Nanobody substitutions against a Rhodospirillales antitoxin

The site posed a mixed chemical problem: hydrophobic side chains, positively charged arginines and the exposed backbone at the end of a helix all had to be accommodated by one binding surface. The target was a putative antitoxin component of a toxin-antitoxin system (TIGR02293 family) from Rhodospirillales, and the binder was a 115-residue nanobody. All structures and binding effects described here were computed, not measured.

Target sequence: MQDVWSEALRHLGGPTAAGPGGVAEAVRRGLPHDAVDRLERDGFTAAELDRLVLPARTYRHRRQRDEALTPAESERALRVAMIAALAEDTFGTAEKAHRWLRRPLARFDGRTPLDMLDTEIGGRAVEDLLHAIGHGLLA

Starting nanobody: QVQLQESGGGLVQPGGSLRLSCAASGSISSFTLMGWYRQPPGKQREWVATINSKGYTNYADSVKGRFAISRDNAKNTVYLQMNDLKPEDTAVYYCNAESVDEDSWGQGTQVTVSS

Computed backbone of the complex, before any changes:
């Protein structure tokens, strides 16, 4: 059984984690700042990451000082990565996943699934929708 | 674009039953998720039930055990069987069909539960 959270953590340059406790500990210690660059390489724009993870000015500061992301920034980065991975598993390709993430949905009052990730509650709503589409493909 | 038409709404007494139908103008096999939503008077639209392309169903807690969603791909129709209806189920019920590229909605059918 593969944990989507653990895979997302590794994708962002975090440690290999044993279960949910290990993922939580990695978040508390802080992800490496290049997690943001990894998300950009996945196809998220700087403007999207500024809004969803941390302001571009703050990221530049983290890079200049070689500082890890804070726990809050790390959790937001991990949420983006986890949702992107879940969407890819659901729709079959990264291209379809990224198209869906940016499509306004009436159930979200015209906001996109990506827009919803600016809050924990919004992220849960997107995750629930993806599970409903895929019938719980996560183990 | 697929057009969706709901039917089966009406006035019913508490404890009664209704069956809603959502007929599509074309094939529903390509939609990854179909469902029912409702808008109670003066409130925001809320999710009721969904069914995915493989037949897995999900329900809002408020209707679980009383409502059943199903689909008939041959008839391009999705149903909502509503049992043990309560006054708080009064709403306009909307059918929805989603795919990667499409988010289609019906015009709604009124369900009123009143003595």
């Amino acid at each position: 059984m593969q944990d989507v959270w653990s895979e997302a953590l590794r994708h962002l340059g975090g440690p290999t984690a044993a279960g949910p406790g290990g993922v939580a500990e990695a978040v508390r210690r802080g992800l490496p700042h290049d997690a943001v660059d990894r998300l950009e390489r996945d196809g998220f724009t700087a403007a999207e990451l500024d809004r969803l993870v941390l302001p571009a000015r703050t990221y530049r500061h983290r890079r200049q000082r070689d500082e890890a992301l804070t726990p809050a920034e790390s959790e937001r980065a991990l949420r983006v990565a986890m949702i992107a991975a879940l969407a890819e598993d659901t729709f079959g390709t990264a291209e379809k996943a990224h198209r869906w993430l940016r499509r306004p949905l009436a159930r979200f009052d015209g906001r996109t699934p990506l827009d919803m990730l600016d809050t924990e509650i919004g992220g849960r709503a997107v995750e629930d929708l993806l599970h409903a589409i895929g019938h719980g493909l996560l183990a | 674009q697929v057009q969706l038409q709901e039917s089966g709404g009406g006035l019913v007494q508490p404890g009664g039953s209704l069956r809603l139908s959502c007929a599509a103008s074309g094939s529903i096999s390509s939609f990854t998720l179909m469902g029912w939503y409702r808008q109670p008077p003066g409130k925001q639209r809320e999710w009721v039930a969904t069914i995915n392309s493989k037949g897995y169903t999900n329900y809002a807690d408020s209707v679980k055990g009383r409502f059943a969603i199903s689909r008939d791909n041959a008839k391009n129709t999705v149903y909502l069987q509503m049992n043990d209806l309560k006054p708080e189920d009064t709403a306009v019920y909307y059918c929805n069909a989603e795919s990667v590229d499409e988010d289609s909605w019906g015009q709604g059918t009124q369900v009123t539960v009143s003595s």

Numbering ran sequentially along each chain, not by an antibody scheme. At the start, binder L33, N52 and Y56 met the helix end around target A132, I133 and H135. In CDR3, V100 lay against target F91 and R99, and D101 formed a salt bridge with that arginine. Framework Y37 and W105 met target R107 and A106, respectively. Each step was made on the best design so far, called the template.

1. With N52->L, Y56->I and V100->P in place, the target was predicted to be engaged less well than by the template. Binder N52 had hydrogen-bonded to the backbone of target I133, Y56 had rested on target H135, and the V100 backbone had bonded to target R103. The variant could not be placed reliably. Leucine lacks a polar side chain and proline lacks a backbone NH, but no single substitution could be blamed.

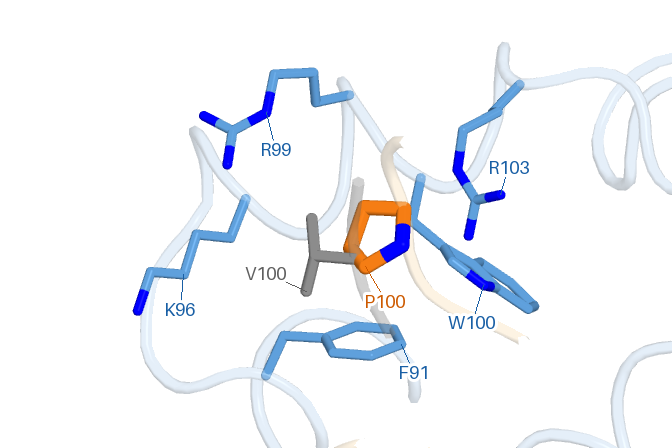
V100->P overlaid on the template pose near target F91, R99 and R103, with the old side chain gray, the new one orange and target residues blue. Dashes in these pictures mark polar contacts in a single prediction; only those that persist from model to model count as bonds in the text.

2. For the S99->Y variant, predicted affinity rose sharply, and it became the template. Both residues bonded to target R103 through their backbone, and the ring added no direct contact. Elsewhere, binder Y37 gained packing against target A106, W47 reached target R107, and N52 bonded to the backbone of target A132. Binder L33 lost target A132, and Y37 and D103 lost hydrogen bonds. The benefit may therefore have come from a resettled interface.

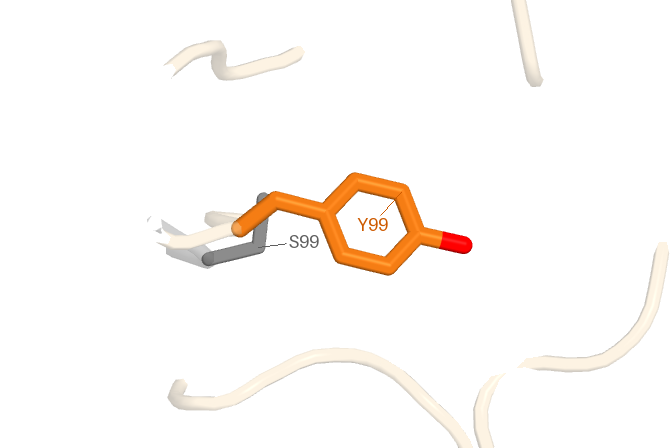
S99->Y in CDR3, with no target residue near enough to be drawn.

3. Once L33->P was introduced, the nanobody was predicted to bind far more loosely. The CDR1 leucine had lain against target I133, and the proline variant gave no dependable binding geometry. Proline probably shortened that hydrophobic reach and may also have distorted the backbone.

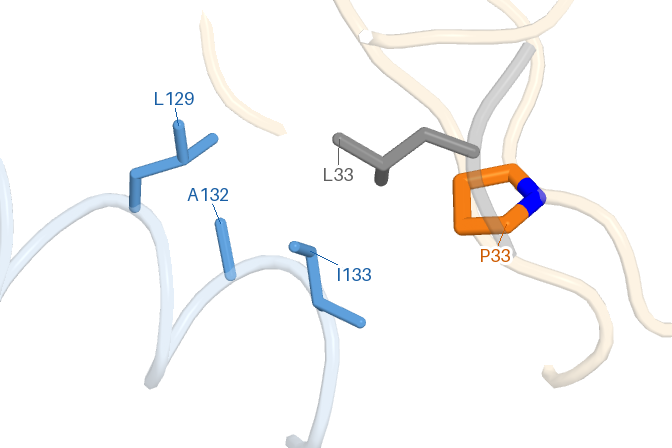
L33->P overlaid on the template pose beside target L129, A132 and I133.

4. K54->R made predicted binding stronger and was carried forward. The CDR2 lysine had touched target L137, while arginine lay against both G136 and L137. The charge was unchanged, so the gain plausibly came from the broader guanidinium group covering more of the target's tail.

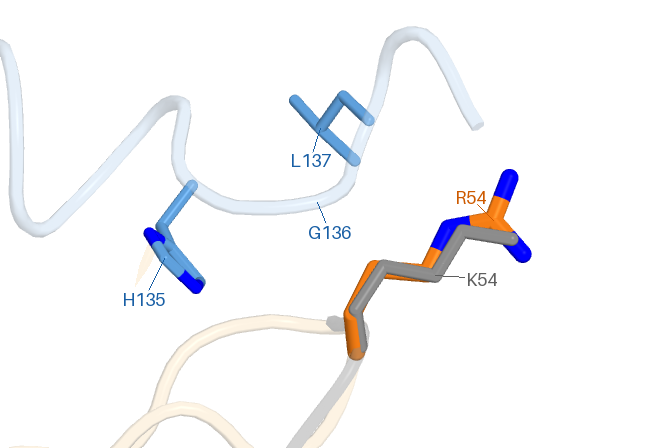
K54->R beside target H135, G136 and L137.

5. The bottom line on D101->N was much poorer predicted binding. The binder aspartate had rested against target R99 and formed a salt bridge with it, whereas the asparagine variant had no trustworthy placement. Since the two side chains are nearly the same size, loss of the negative charge was the likely cause.

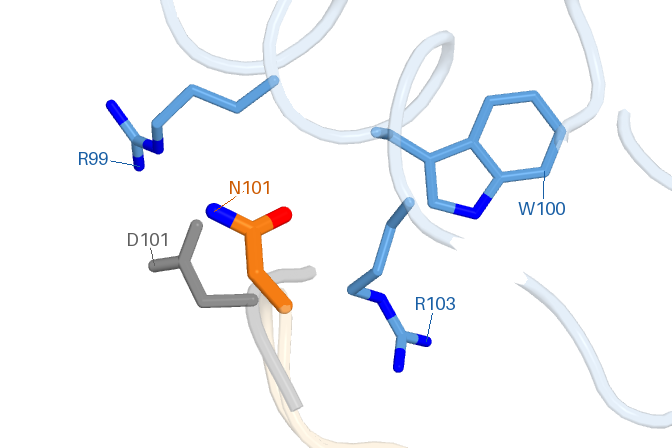
D101->N overlaid on the template pose near target R99, W100 and R103.

6. Against the template, the variant with N58->D, E98->F and Y99->S lost heavily on predicted affinity. Binder N58 had only grazed target A132, as E98 had target R103, while the Y99 backbone had bonded to that arginine. No reliable complex emerged, and these light contacts did not explain so large a loss or single out a substitution.

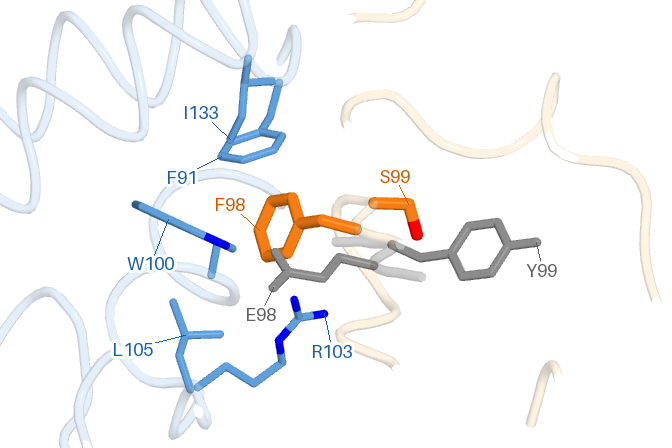
E98->F and Y99->S with target F91, W100, R103, L105 and I133.

7. With N52->D, Y56->R and E102->D in place, modelled engagement of the target was far worse. Binder N52 had bonded to the backbone of target A132, I133 and H135, Y56 had covered target A132 and H135, and E102 had brushed target R103. The variant's position was uncertain. Aspartate cannot donate hydrogen bonds as asparagine does, which offered one explanation, though the substitutions were not separated.

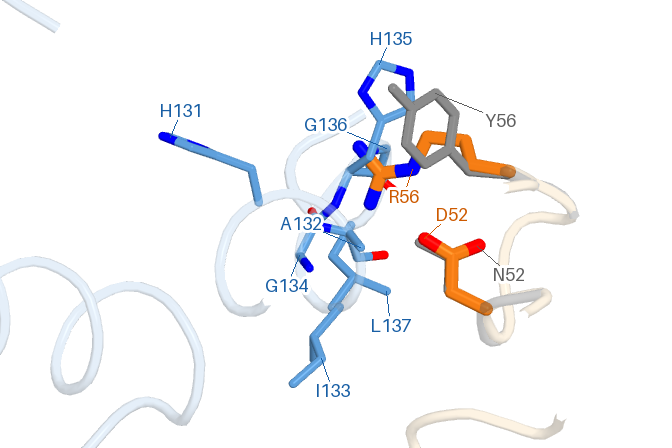
N52->D and Y56->R overlaid on the template pose along target H131 to L137.

8. For the M34->V variant, computed affinity stayed about level, and the template was kept. Neither residue at this CDR1 position made lasting contact with the target. This side chain usually points into a nanobody's core, which would fit the lack of effect.

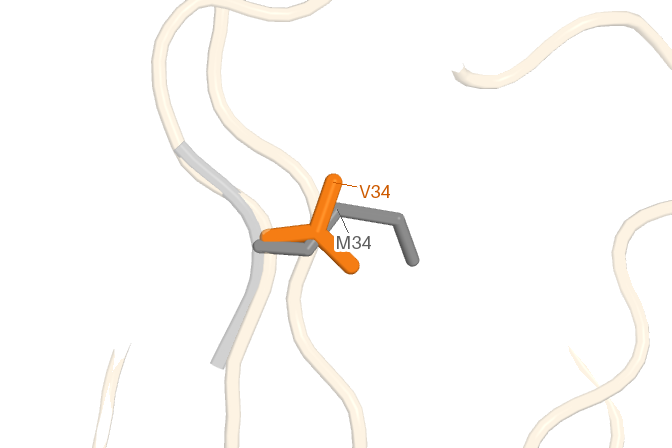
M34->V in CDR1, with no target residue close enough to appear.

9. Once T32->M was made, the nanobody was predicted to bind much as before, so the substitution was not retained at this step. Threonine had touched target F91, and the longer methionine reached both F91 and I133. That added hydrophobic contact brought no clear benefit in this template.

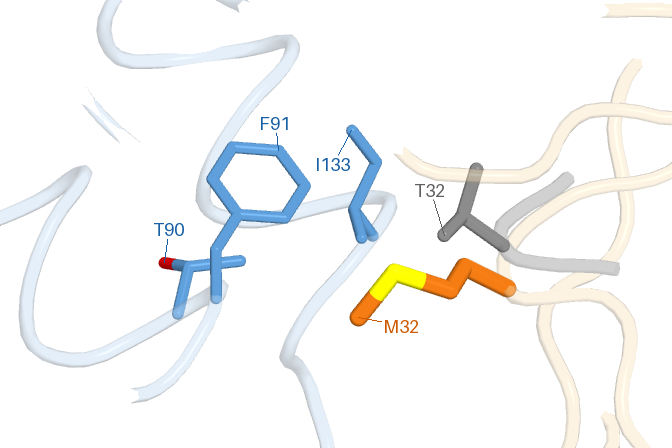
T32->M beside target T90, F91 and I133.

10. N52->L made predicted binding much weaker. The binder's amide had bonded to the backbone of target A132, I133 and H135, and with leucine no convincing complex was found. Leucine is similar in size but probably left those backbone groups without a polar partner. This isolated one substitution from step 1, although on a later template.

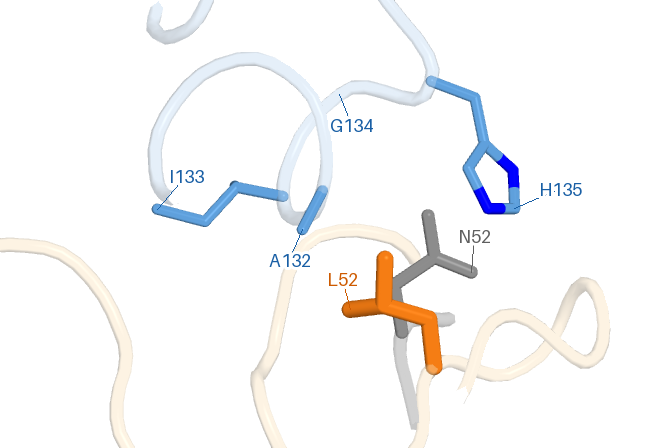
N52->L beside target A132, I133, G134 and H135.

11. The net result of T32->M, N58->T and Y99->S was improved predicted binding, and all three entered the template. Binder M32 again spanned target F91 and I133, while T58, like the asparagine before it, only skimmed target A132. Position 99 gave up its backbone bond to target R103 and binder D101 gained one, while V100 lost contact with target K96. T32->M alone had been neutral, and Y99->S reversed an earlier large gain, so the effects seemed to depend on the combination.

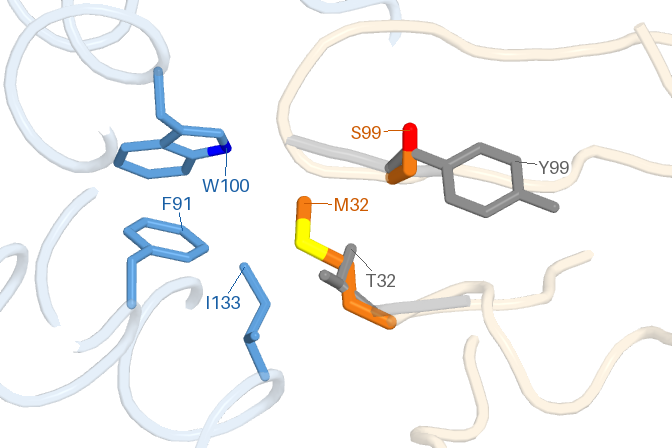
T32->M and Y99->S with target F91, W100 and I133.

12. Against the new template, the variant with Y56->D, E98->N and D101->E lost by a wide margin on predicted affinity. Binder Y56 had covered target A132 and H135, D101 had held target R99 and R103, and E98 had made no persistent contact. The variant could not be positioned with confidence. Removing the ring or lengthening the acid could each have contributed.

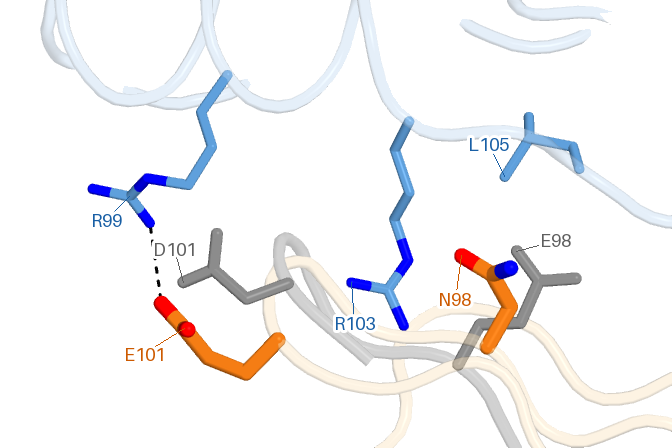
D101->E and E98->N near target R99, R103 and L105.

13. With N52->F in place, the target was predicted to be engaged far less well. Phenylalanine lay against target L129, A132 and I133, but the asparagine's hydrogen bonds to the backbone were gone. Binder L33, W47 and Y56 also lost their packing on target I133, R107 and H135, respectively. The new hydrophobic contact apparently could not replace the polar bonds, and the ring's bulk may have displaced its neighbours.

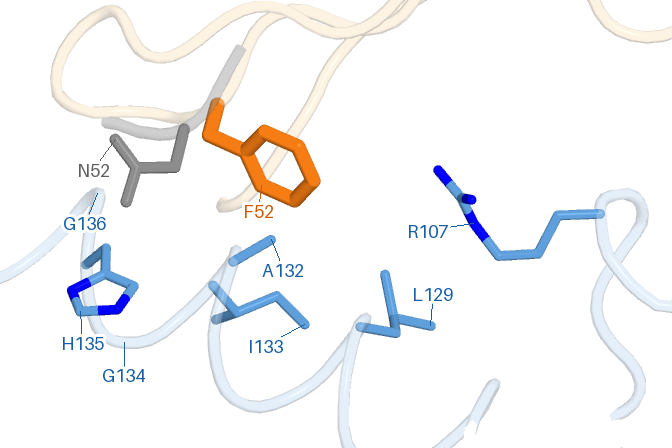
N52->F among target R107, L129 and A132 to G136.

14. For the L33->E variant, predicted affinity fell steeply. The binder leucine had sat against target I133, and glutamate yielded no reliable bound arrangement. Burying a carboxylate against this nonpolar patch would probably cost it its hydration with little in return.

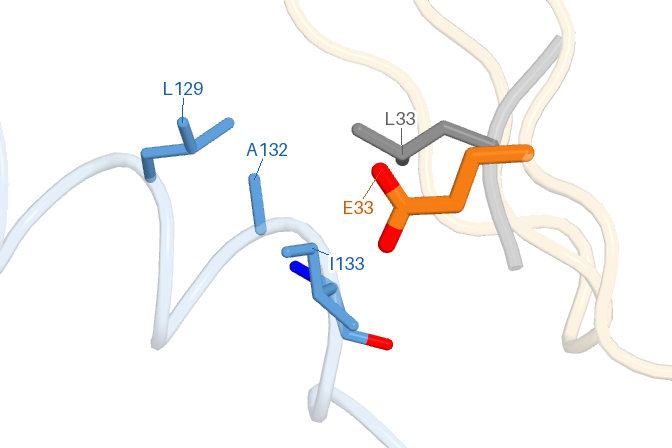
L33->E overlaid on the template pose near target L129, A132 and I133.

15. Once M32->T, L33->I and S99->T were introduced, the nanobody was expected to bind more loosely. Binder position 32 lost target F91 and I133, while I33 kept target I133 and added A132. Binder F31 gained contact with target F91 and L137, and the backbone bond to target R103 passed from D101 to T99. Losing the methionine's packing may have outweighed these gains, but its share was not isolated.

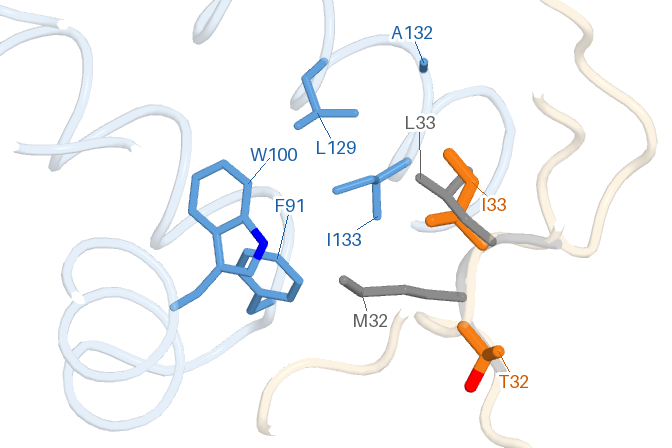
L33->I and M32->T with target F91, W100, L129, A132 and I133.

16. L33->Y made modelled binding far weaker. The template's leucine had fitted against target I133, whereas the tyrosine variant found no well-defined position. A large ring with a polar tip was probably too much for the space, suggesting that shape mattered here as well as hydrophobicity.

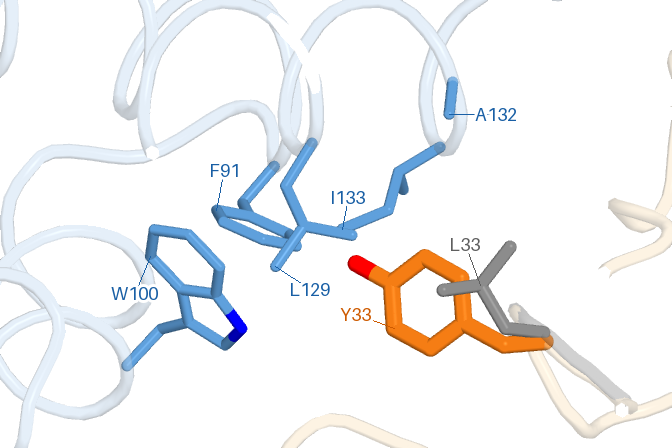
L33->Y overlaid on the template pose among target F91, W100, L129, A132 and I133.

17. The bottom line on D101->R was far poorer predicted binding. The binder aspartate had paired with target R99 and bonded through its backbone to target R103, and the arginine variant gave no credible complex. A positive charge would remove the salt bridge and probably repel both arginines, consistent with the need for an acid inferred in step 5.

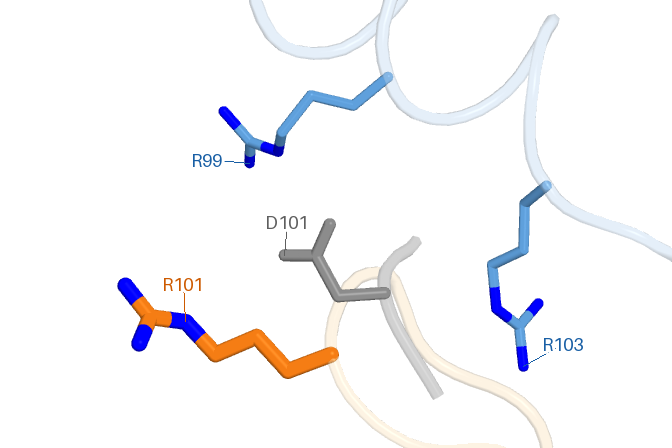
D101->R overlaid on the template pose beside target R99 and R103.

The best design was the template from step 11, which differed from the start by T32->M, K54->R and N58->T, with position 99 back to serine. It was predicted to bind far better than the starting nanobody, and its interface was modelled with confidence.

Final nanobody: QVQLQESGGGLVQPGGSLRLSCAASGSISSFMLMGWYRQPPGKQREWVATINSRGYTTYADSVKGRFAISRDNAKNTVYLQMNDLKPEDTAVYYCNAESVDEDSWGQGTQVTVSS

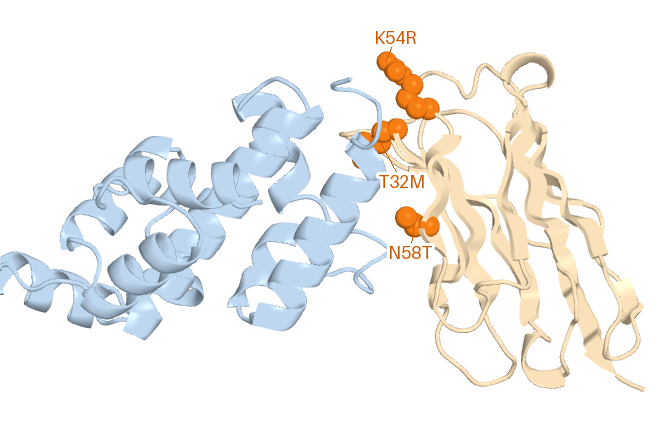
The whole final complex, with the target pale blue, the binder pale orange and the side chains that differ from the start as orange spheres.

The predictions favored three binder anchors: an aliphatic leucine at 33 against target I133, an asparagine at 52 bonding to the backbone of target A132, I133 and H135, and an aspartate at 101 paired with target R99. They also preferred arginine over lysine at 54, beside target L137. Methionine at 32, spanning target F91 and I133, was favored only in combination with T58 and S99. In the final model, binder Y56 covered target A132 and H135, V100 met target F91, E102 and D103 held target R103, and framework Y37, W47 and W105 lay on the target's A106 and R107 loop, though none of these was tested alone.

The predictions disfavored proline, an acid or a bulky ring at binder position 33, hydrophobic replacements at 52, and a neutral or positive residue at 101. Overall, they favored keeping the polar anchors intact and extending the packing around them.